Biochemist: The target is a GNAT family acetyltransferase from Halomonas, possibly just one domain of it: MAVHLGRAEPHHLSTVLELVRAFHAEEAVALAEERRITAVNALLANDHYGHIFLIYAGEDPIGYLAVCFGFSIEFAGRDAFIDELYVIPKARGLGAGREALVRLAETMRDSGIVALHLEVEKSNDRARGLYHGLGFTPRDHYGLMSMSLL

The starting design is a 71-residue minibinder: MTEEQEKNLKKALKAYIGAVEAYAIMKEYLSDMLANNTDGFTQEDFDEELRPYAQALDKATKALIAAIKAV

The two are predicted to dock like this:
Amino acid sequence: MAVHLGRAEPHHLSTVLELVRAFHAEEAVALAEERRITAVNALLANDHYGHIFLIYAGEDPIGYLAVCFGFSIEFAGRDAFIDELYVIPKARGLGAGREALVRLAETMRDSGIVALHLEVEKSNDRARGLYHGLGFTPRDHYGLMSMSLL
Amino acid sequence: MTEEQEKNLKKALKAYIGAVEAYAIMKEYLSDMLANNTDGFTQEDFDEELRPYAQALDKATKALIAAIKAV
């Protein structure tokens, strides 16, 4: 399925919020709406935090990618973490997510990003196989740990 | 109206509608923060946070008017 990415801007807020709500509902993410608006606005208004990309089939938004920027000494450059990837149910099974990641990798490389990262559940063999086929290499001896600083 | 004029007009209209909706959402959200004095949120914070959405609405309004005039 052919797709293209459009970088989301403030005037896309309503469309982005609809997609983010749908993803969070599907994934059972417990996030208050006011906090969702705050986070989405932060990415829309602050280019150095990251970007939200709308995924289009023709003129129709069918999903989004949220990426967060960083800098890696290990990779010797600016890097990006894929925070969220969502494709609406109607557009699944047609390769839209794969094509969106191909377009994202091209966009990030053209912007001078040297590495692209994601998390995937170890038990999700299908997604891991897909990501490996795209060029992601697993870092199997590492695990993510998080501490709240609120 | 040409196909190109129609395409441009539809695009400008979609952008305008999106900008109106975005502005309304953010204005309501920021007004609630101001009214509730959330985390010491001030009128200056309100104005600063709303500005990108007001600018986007102004831009989309001008683009829609231009697309209408070009028909």

How does it sit on the target?

Structural biologist: It has no reliably predicted placement. Nothing here is measured; structures and outcomes alike are computed.

Biochemist: The first candidate combines A19Q and E21Y in the binder's first helix with Y53I in its second. Which direction does the affinity move?

Structural biologist: Downward, by prediction. Neither version docks convincingly, so contacts cannot explain the drop, and no single replacement takes the blame. The start remains the working design.

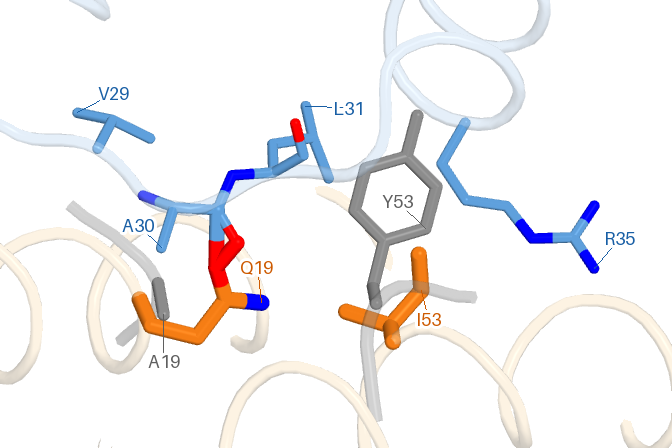
Y53I and A19Q near target V29, A30, L31 and R35, with the old binder laid onto the new pose, old side chains gray, new ones orange and target residues blue. Here and below, any dashes link polar atoms that lie close in one sampled model; the text follows the consensus of the predictions, so the two can differ.

Biochemist: How do you rate E49Q, in the second helix?

Structural biologist: Beneficial, most likely. The binder now has a credible pose, with Q49 grazing target N41. Glutamine keeps glutamate's size but drops its charge, which may suit that neutral amide neighbour, though so light a contact explains little. E49Q enters the working design.

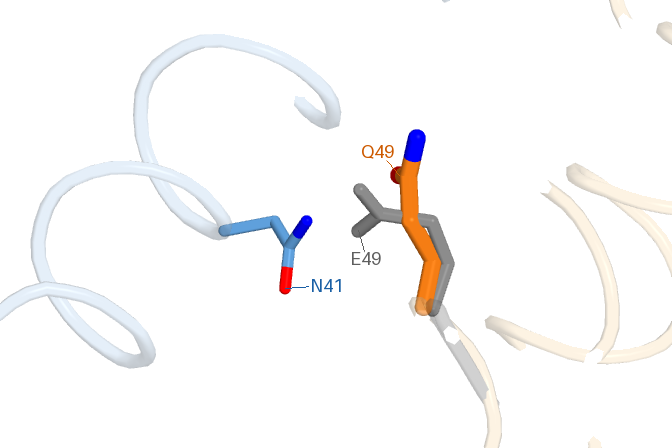
E49Q beside target N41.

Biochemist: Is A19L, in the first helix, worth synthesizing for tighter binding?

Structural biologist: No, it is predicted to bind far worse. Binder A19 just brushes target H11, and with leucine the placement becomes uncertain. There may be too little room for a larger side chain, so alanine stays.

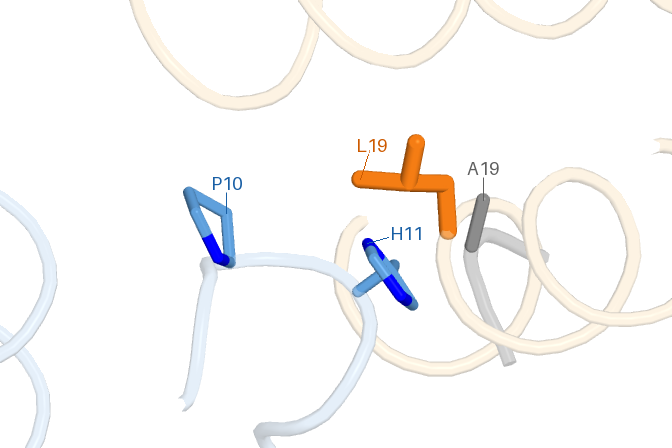
A19L with target P10 and H11.

Biochemist: Good or bad for binding: Y29S, further along that helix?

Structural biologist: Very bad, as modelled. Binder Y29 rests against target E34 and I37 and hydrogen-bonds to target T38. With serine, no dependable pose remains. It keeps a hydroxyl but is presumably too short to reach those partners, and it is not adopted.

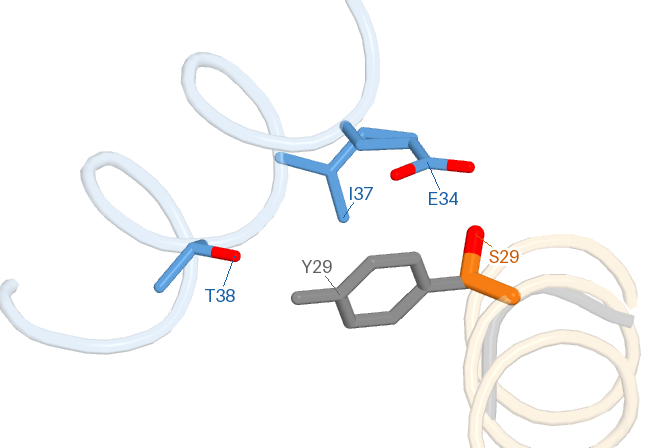
Y29S laid onto the earlier design's pose, with target E34, I37 and T38.

Biochemist: Which way does affinity move with A15T, in the first helix?

Structural biologist: Upward, in the prediction. Alanine hardly reaches target H11, whereas threonine sits against it. The added methyl and hydroxyl probably cover more of the histidine. A15T joins E49Q in the working design.

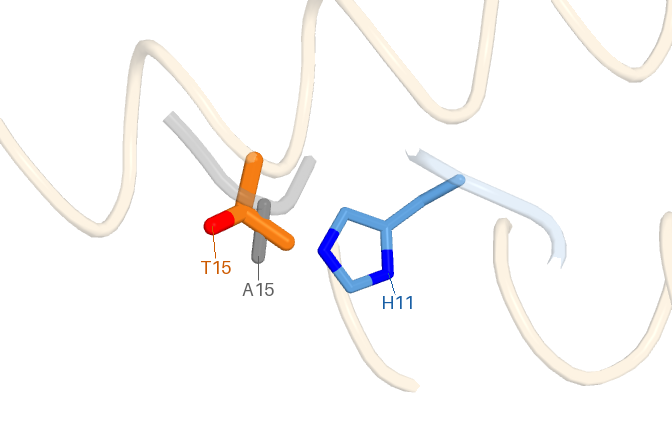
A15T beside target H11.

Biochemist: Rate A19I as a modification.

Structural biologist: Very harmful, most likely. Isoleucine presses against target P10 and H11, where alanine only skims the histidine. More contact need not mean a better fit: the branched side chain may hold the helix away from its best seating. The working design keeps A19.

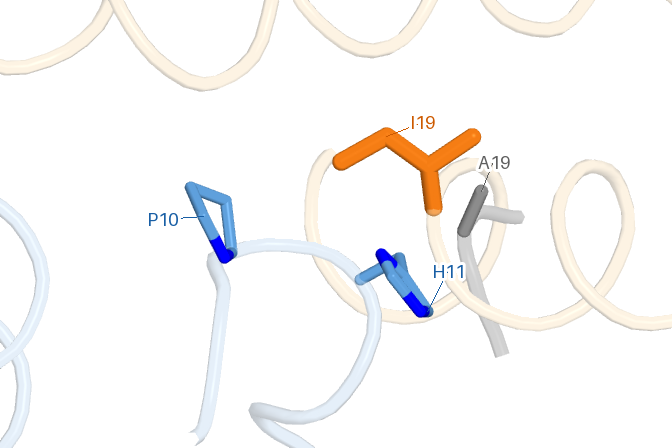
A19I with target P10 and H11.

Biochemist: Is T15H worth making if I want tighter binding?

Structural biologist: Probably not; predicted binding is about the same. Histidine preserves the packing against target H11 and adds a hydrogen bond to it. Such a bond may gain little over the bonds to water that it replaces. T15 stays.

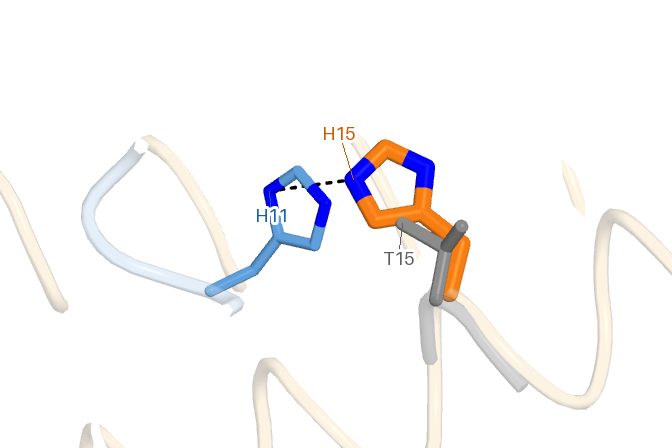
T15H beside target H11.

Biochemist: Good or bad: T15N and G18S in the first helix, together with Y53H?

Structural biologist: Bad, by a wide predicted margin. In the working design, T15 lies against target H11 and G18 grazes it, while binder Y53 nestles against target P10, L13 and N41 and hydrogen-bonds to that asparagine. The candidate cannot be placed reliably. Any of the replacements could be responsible, and none is kept.

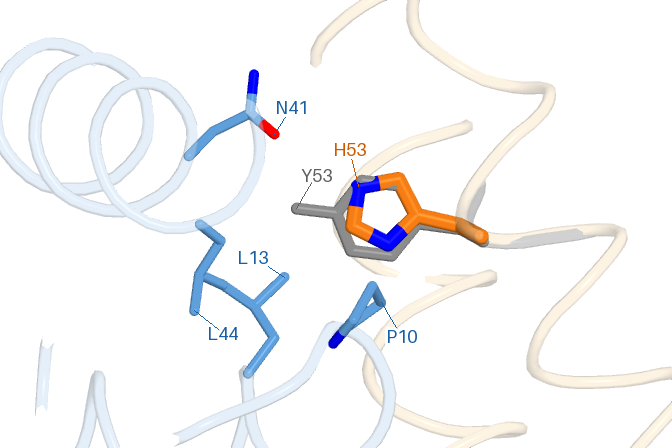
Y53H laid onto the earlier design's pose, with target P10, L13, N41 and L44.

Biochemist: Where does affinity go with K7Y and E21H in the first helix, plus Q49S?

Structural biologist: Downward, as computed. Binder Y7 gains a faint contact with target loop residue E59, where lysine has no lasting partner. But binder E21's hydrogen bond and packing with target S14 dwindle to a light touch, and binder S49 no longer reaches target N41. Those losses plausibly outweigh the gain, though their shares are unknown. The working design stands.

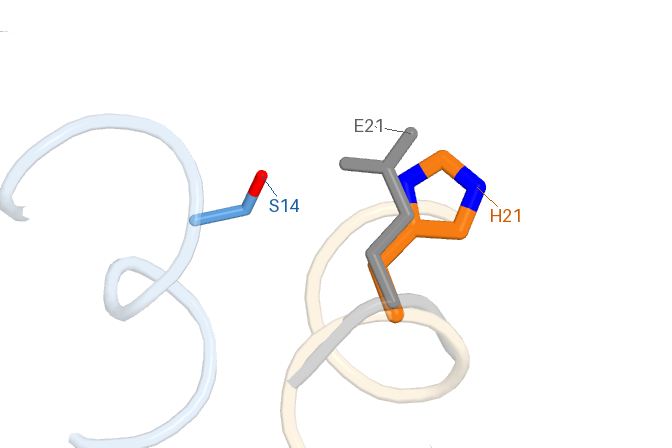
E21H beside target S14.

Biochemist: How do you rate Y53M alone?

Structural biologist: Very harmful, most likely. Methionine still meets target P10, L13 and N41, but the hydrogen bond to the asparagine goes. The pose shifts, and binder Y29 picks up target E33 while losing its bond to target T38. Tyrosine's rigid ring and hydroxyl seem to help position the whole binder, so Y53 stays.

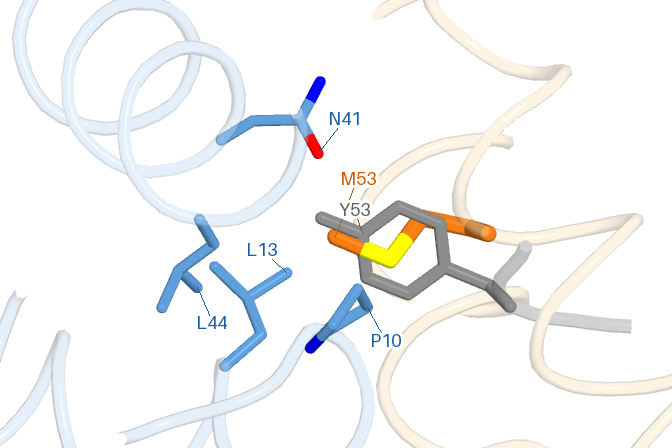
Y53M with target P10, L13, N41 and L44.

Biochemist: Is a candidate with Y29Q, Y53Q and the second-helix replacement A56F worth synthesizing?

Structural biologist: No, it is expected to bind worse. Binder Q29 still lies against target E34 and I37 but loses the bond to T38. Binder Q53 contacts target P10 and hydrogen-bonds to its backbone and to N41, but gives up packing against L13 and N41. Binder F56 covers target E9, P10 and H11, where alanine only skims the last two.

Elsewhere, binder M33 meets target T38, binder D39 forms a salt bridge with target R35, and the backbone of binder Q49 bonds to target N41. These additions apparently do not compensate, though the replacements cannot be judged separately. None is carried forward.

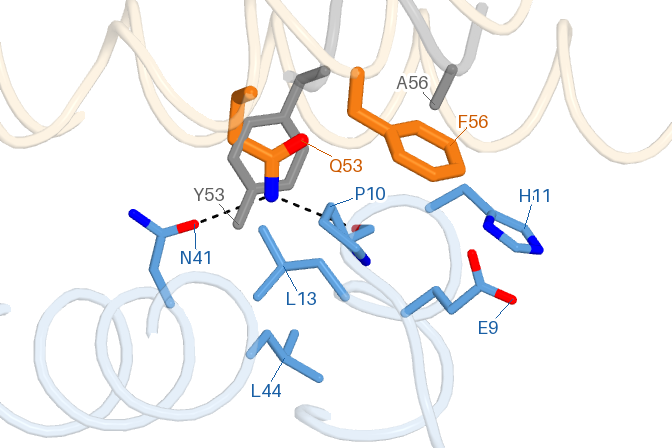
Y53Q and A56F with target E9, P10, H11, L13, N41 and L44.

Biochemist: Good or bad: A19L and E21D, with P52I in the second helix?

Structural biologist: Very bad, by prediction. In the working design, A19 brushes target H11, E21 bonds to target S14 and P52 grazes target P10; the candidate has no trustworthy pose. A19L is damaging alone and could suffice, so this says little about the shorter acid or the lost proline. All are set aside.

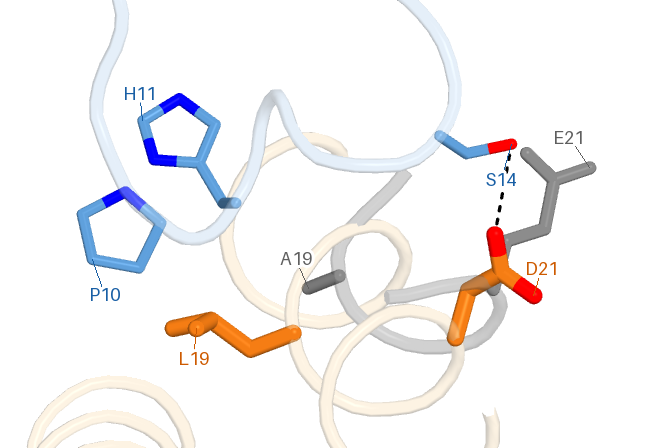
A19L and E21D with target P10, H11 and S14.

Biochemist: Which direction does affinity move with Y29H?

Structural biologist: Upward, as modelled. Like tyrosine, histidine lies against target E34 and I37 and hydrogen-bonds to T38, so the contacts alone do not explain the gain. Perhaps a smaller polar ring fits more comfortably beside the target's glutamate. Y29H enters the working design.

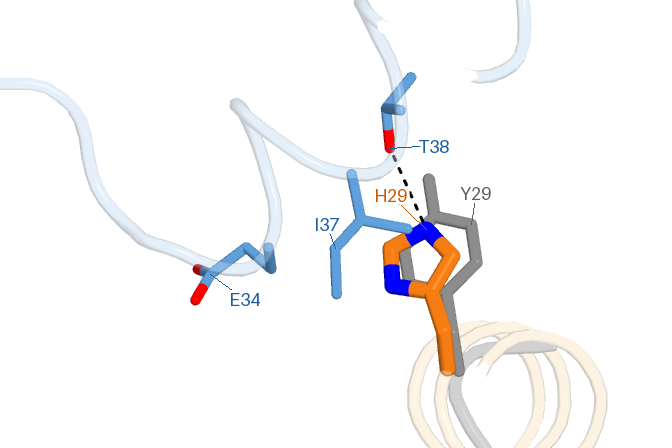
Y29H with target E34, I37 and T38.

Biochemist: Rate E21R.

Structural biologist: Very harmful, most likely. Binder E21 makes only slight contact with target S14 in this working design, yet arginine leaves the docking unresolved. Its greater length or reversed charge may be at fault, so E21 stays.

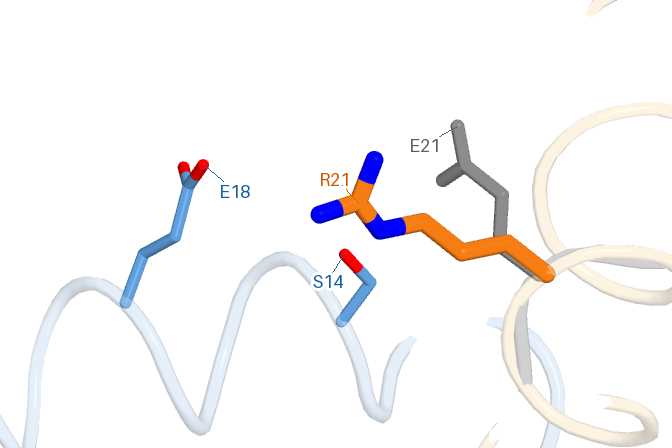
E21R laid onto the earlier design's pose, with target S14 and E18.

Biochemist: Is it worth making A22G and D32K in the first helix, with D58T in the second?

Structural biologist: Yes, likely worth it; predicted binding improves. Binder K32 forms a salt bridge with target E34, where aspartate has no stable contact and may be repelled. Binder A22 rests against target H11 and L13, while glycine only skims P10 and L13, possibly letting the helix settle closer. Binder E21 regains its hydrogen bond and packing with target S14. Binder position 58 has no steady partner either way. The credit cannot be divided, and all three join the working design.

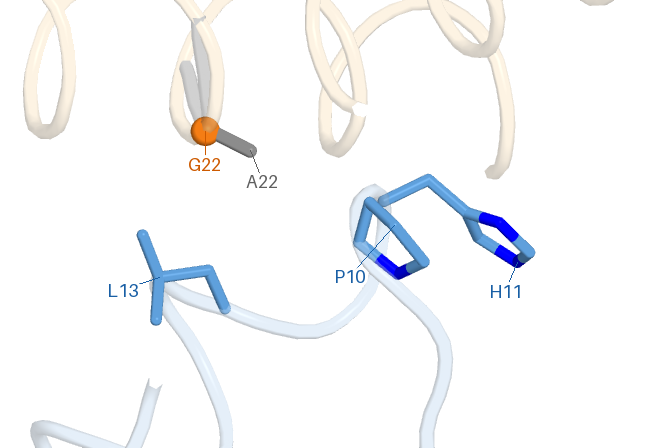
A22G with target P10, H11 and L13.

Biochemist: Good or bad on this background: A19L?

Structural biologist: Very bad again, as computed. This time leucine has a defined place against target P10 and H11, beyond alanine's light touch on the histidine, but binder E21 loses its bond to target S14. That suggests bulk here disturbs the neighbouring contacts. A19 stays.

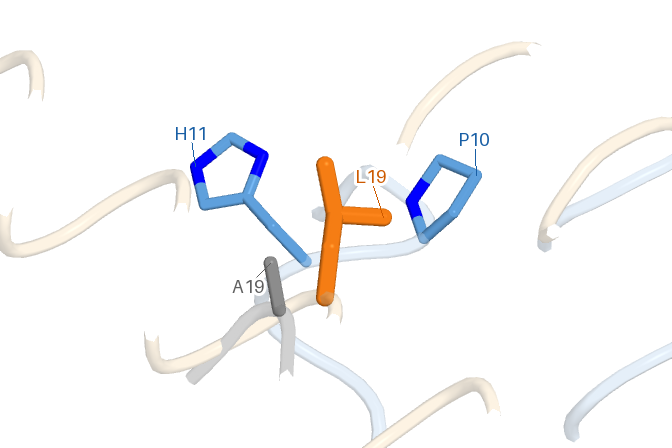
A19L with target P10 and H11.

Biochemist: Where does affinity go with K7H, H29Y and Q49H?

Structural biologist: Downward, in the prediction. Binder positions 7 and 49 still graze target E59 and N41 respectively, and position 29 keeps its packing and hydrogen bond, so the contacts offer no explanation. The result agrees with the earlier preference for H29, but the other replacements may contribute. The working design is unchanged.

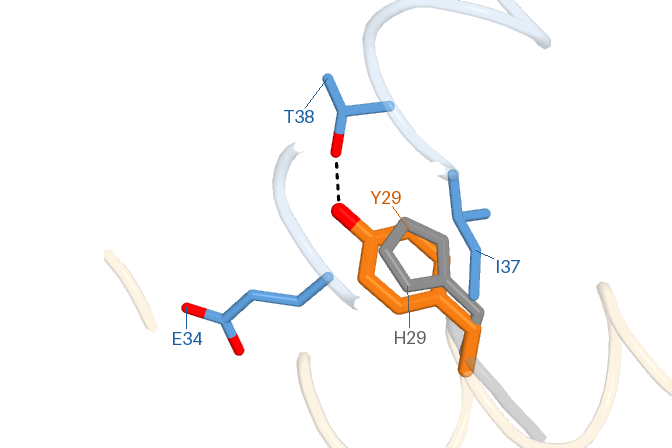
H29Y with target E34, I37 and T38.

Biochemist: How do you rate A56L?

Structural biologist: Very harmful, most likely. Alanine lightly touches target P10 and H11. Leucine leans on the proline alone, and across on the other helix binder E21 loses its bond to target S14. The extra bulk may tilt the binder, so A56 stays.

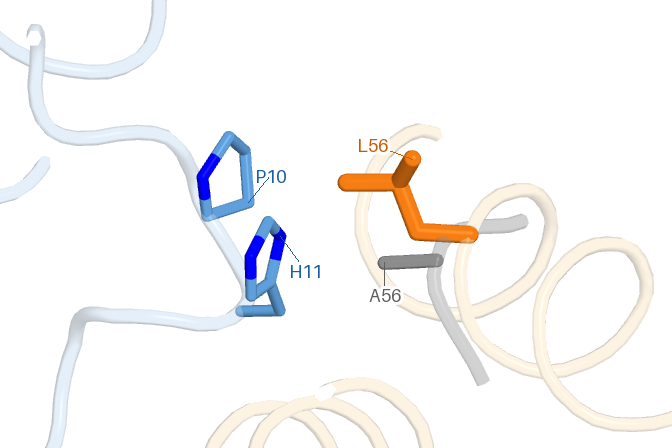
A56L with target P10 and H11.

Biochemist: Which design ranks highest overall?

Structural biologist: The one carrying A15T, A22G, Y29H, D32K, E49Q and D58T, which ranks far above the start and has a confidently predicted interface: MTEEQEKNLKKALKTYIGAVEGYAIMKEHLSKMLANNTDGFTQEDFDEQLRPYAQALTKATKALIAAIKAV

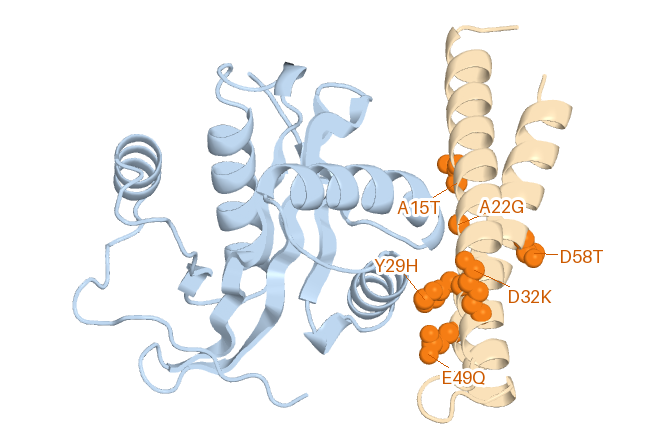
The whole final complex, with the target pale blue, the binder pale orange and side chains that differ from the start as orange spheres.

Biochemist: So what does this target want from a binder?

Structural biologist: The predictions favor a hydrophobic centre with polar contacts around it, set against the target's helices. Binder I25 lies against target L13, S14 and L17, and binder M26 against target L13 and N41, though neither is varied here. Binder position 53 does best with tyrosine, which covers target P10 and L13 and bonds to N41.

Around that centre, they favor a binder with threonine or histidine at 15 against target H11, glutamate at 21 for target S14, and a hydrogen-bonding ring at 29 for target T38, histidine ahead of tyrosine. Neutral glutamine beats glutamate at 49. Lysine at 32 pairs with target E34, although its benefit is seen only alongside binder G22 and T58.

They disfavor arginine at binder position 21, losing the rings at 29 and 53, and enlarging binder A19 or A56. Beside target P10 and H11, those two positions fare best small, even when a larger side chain makes more contact.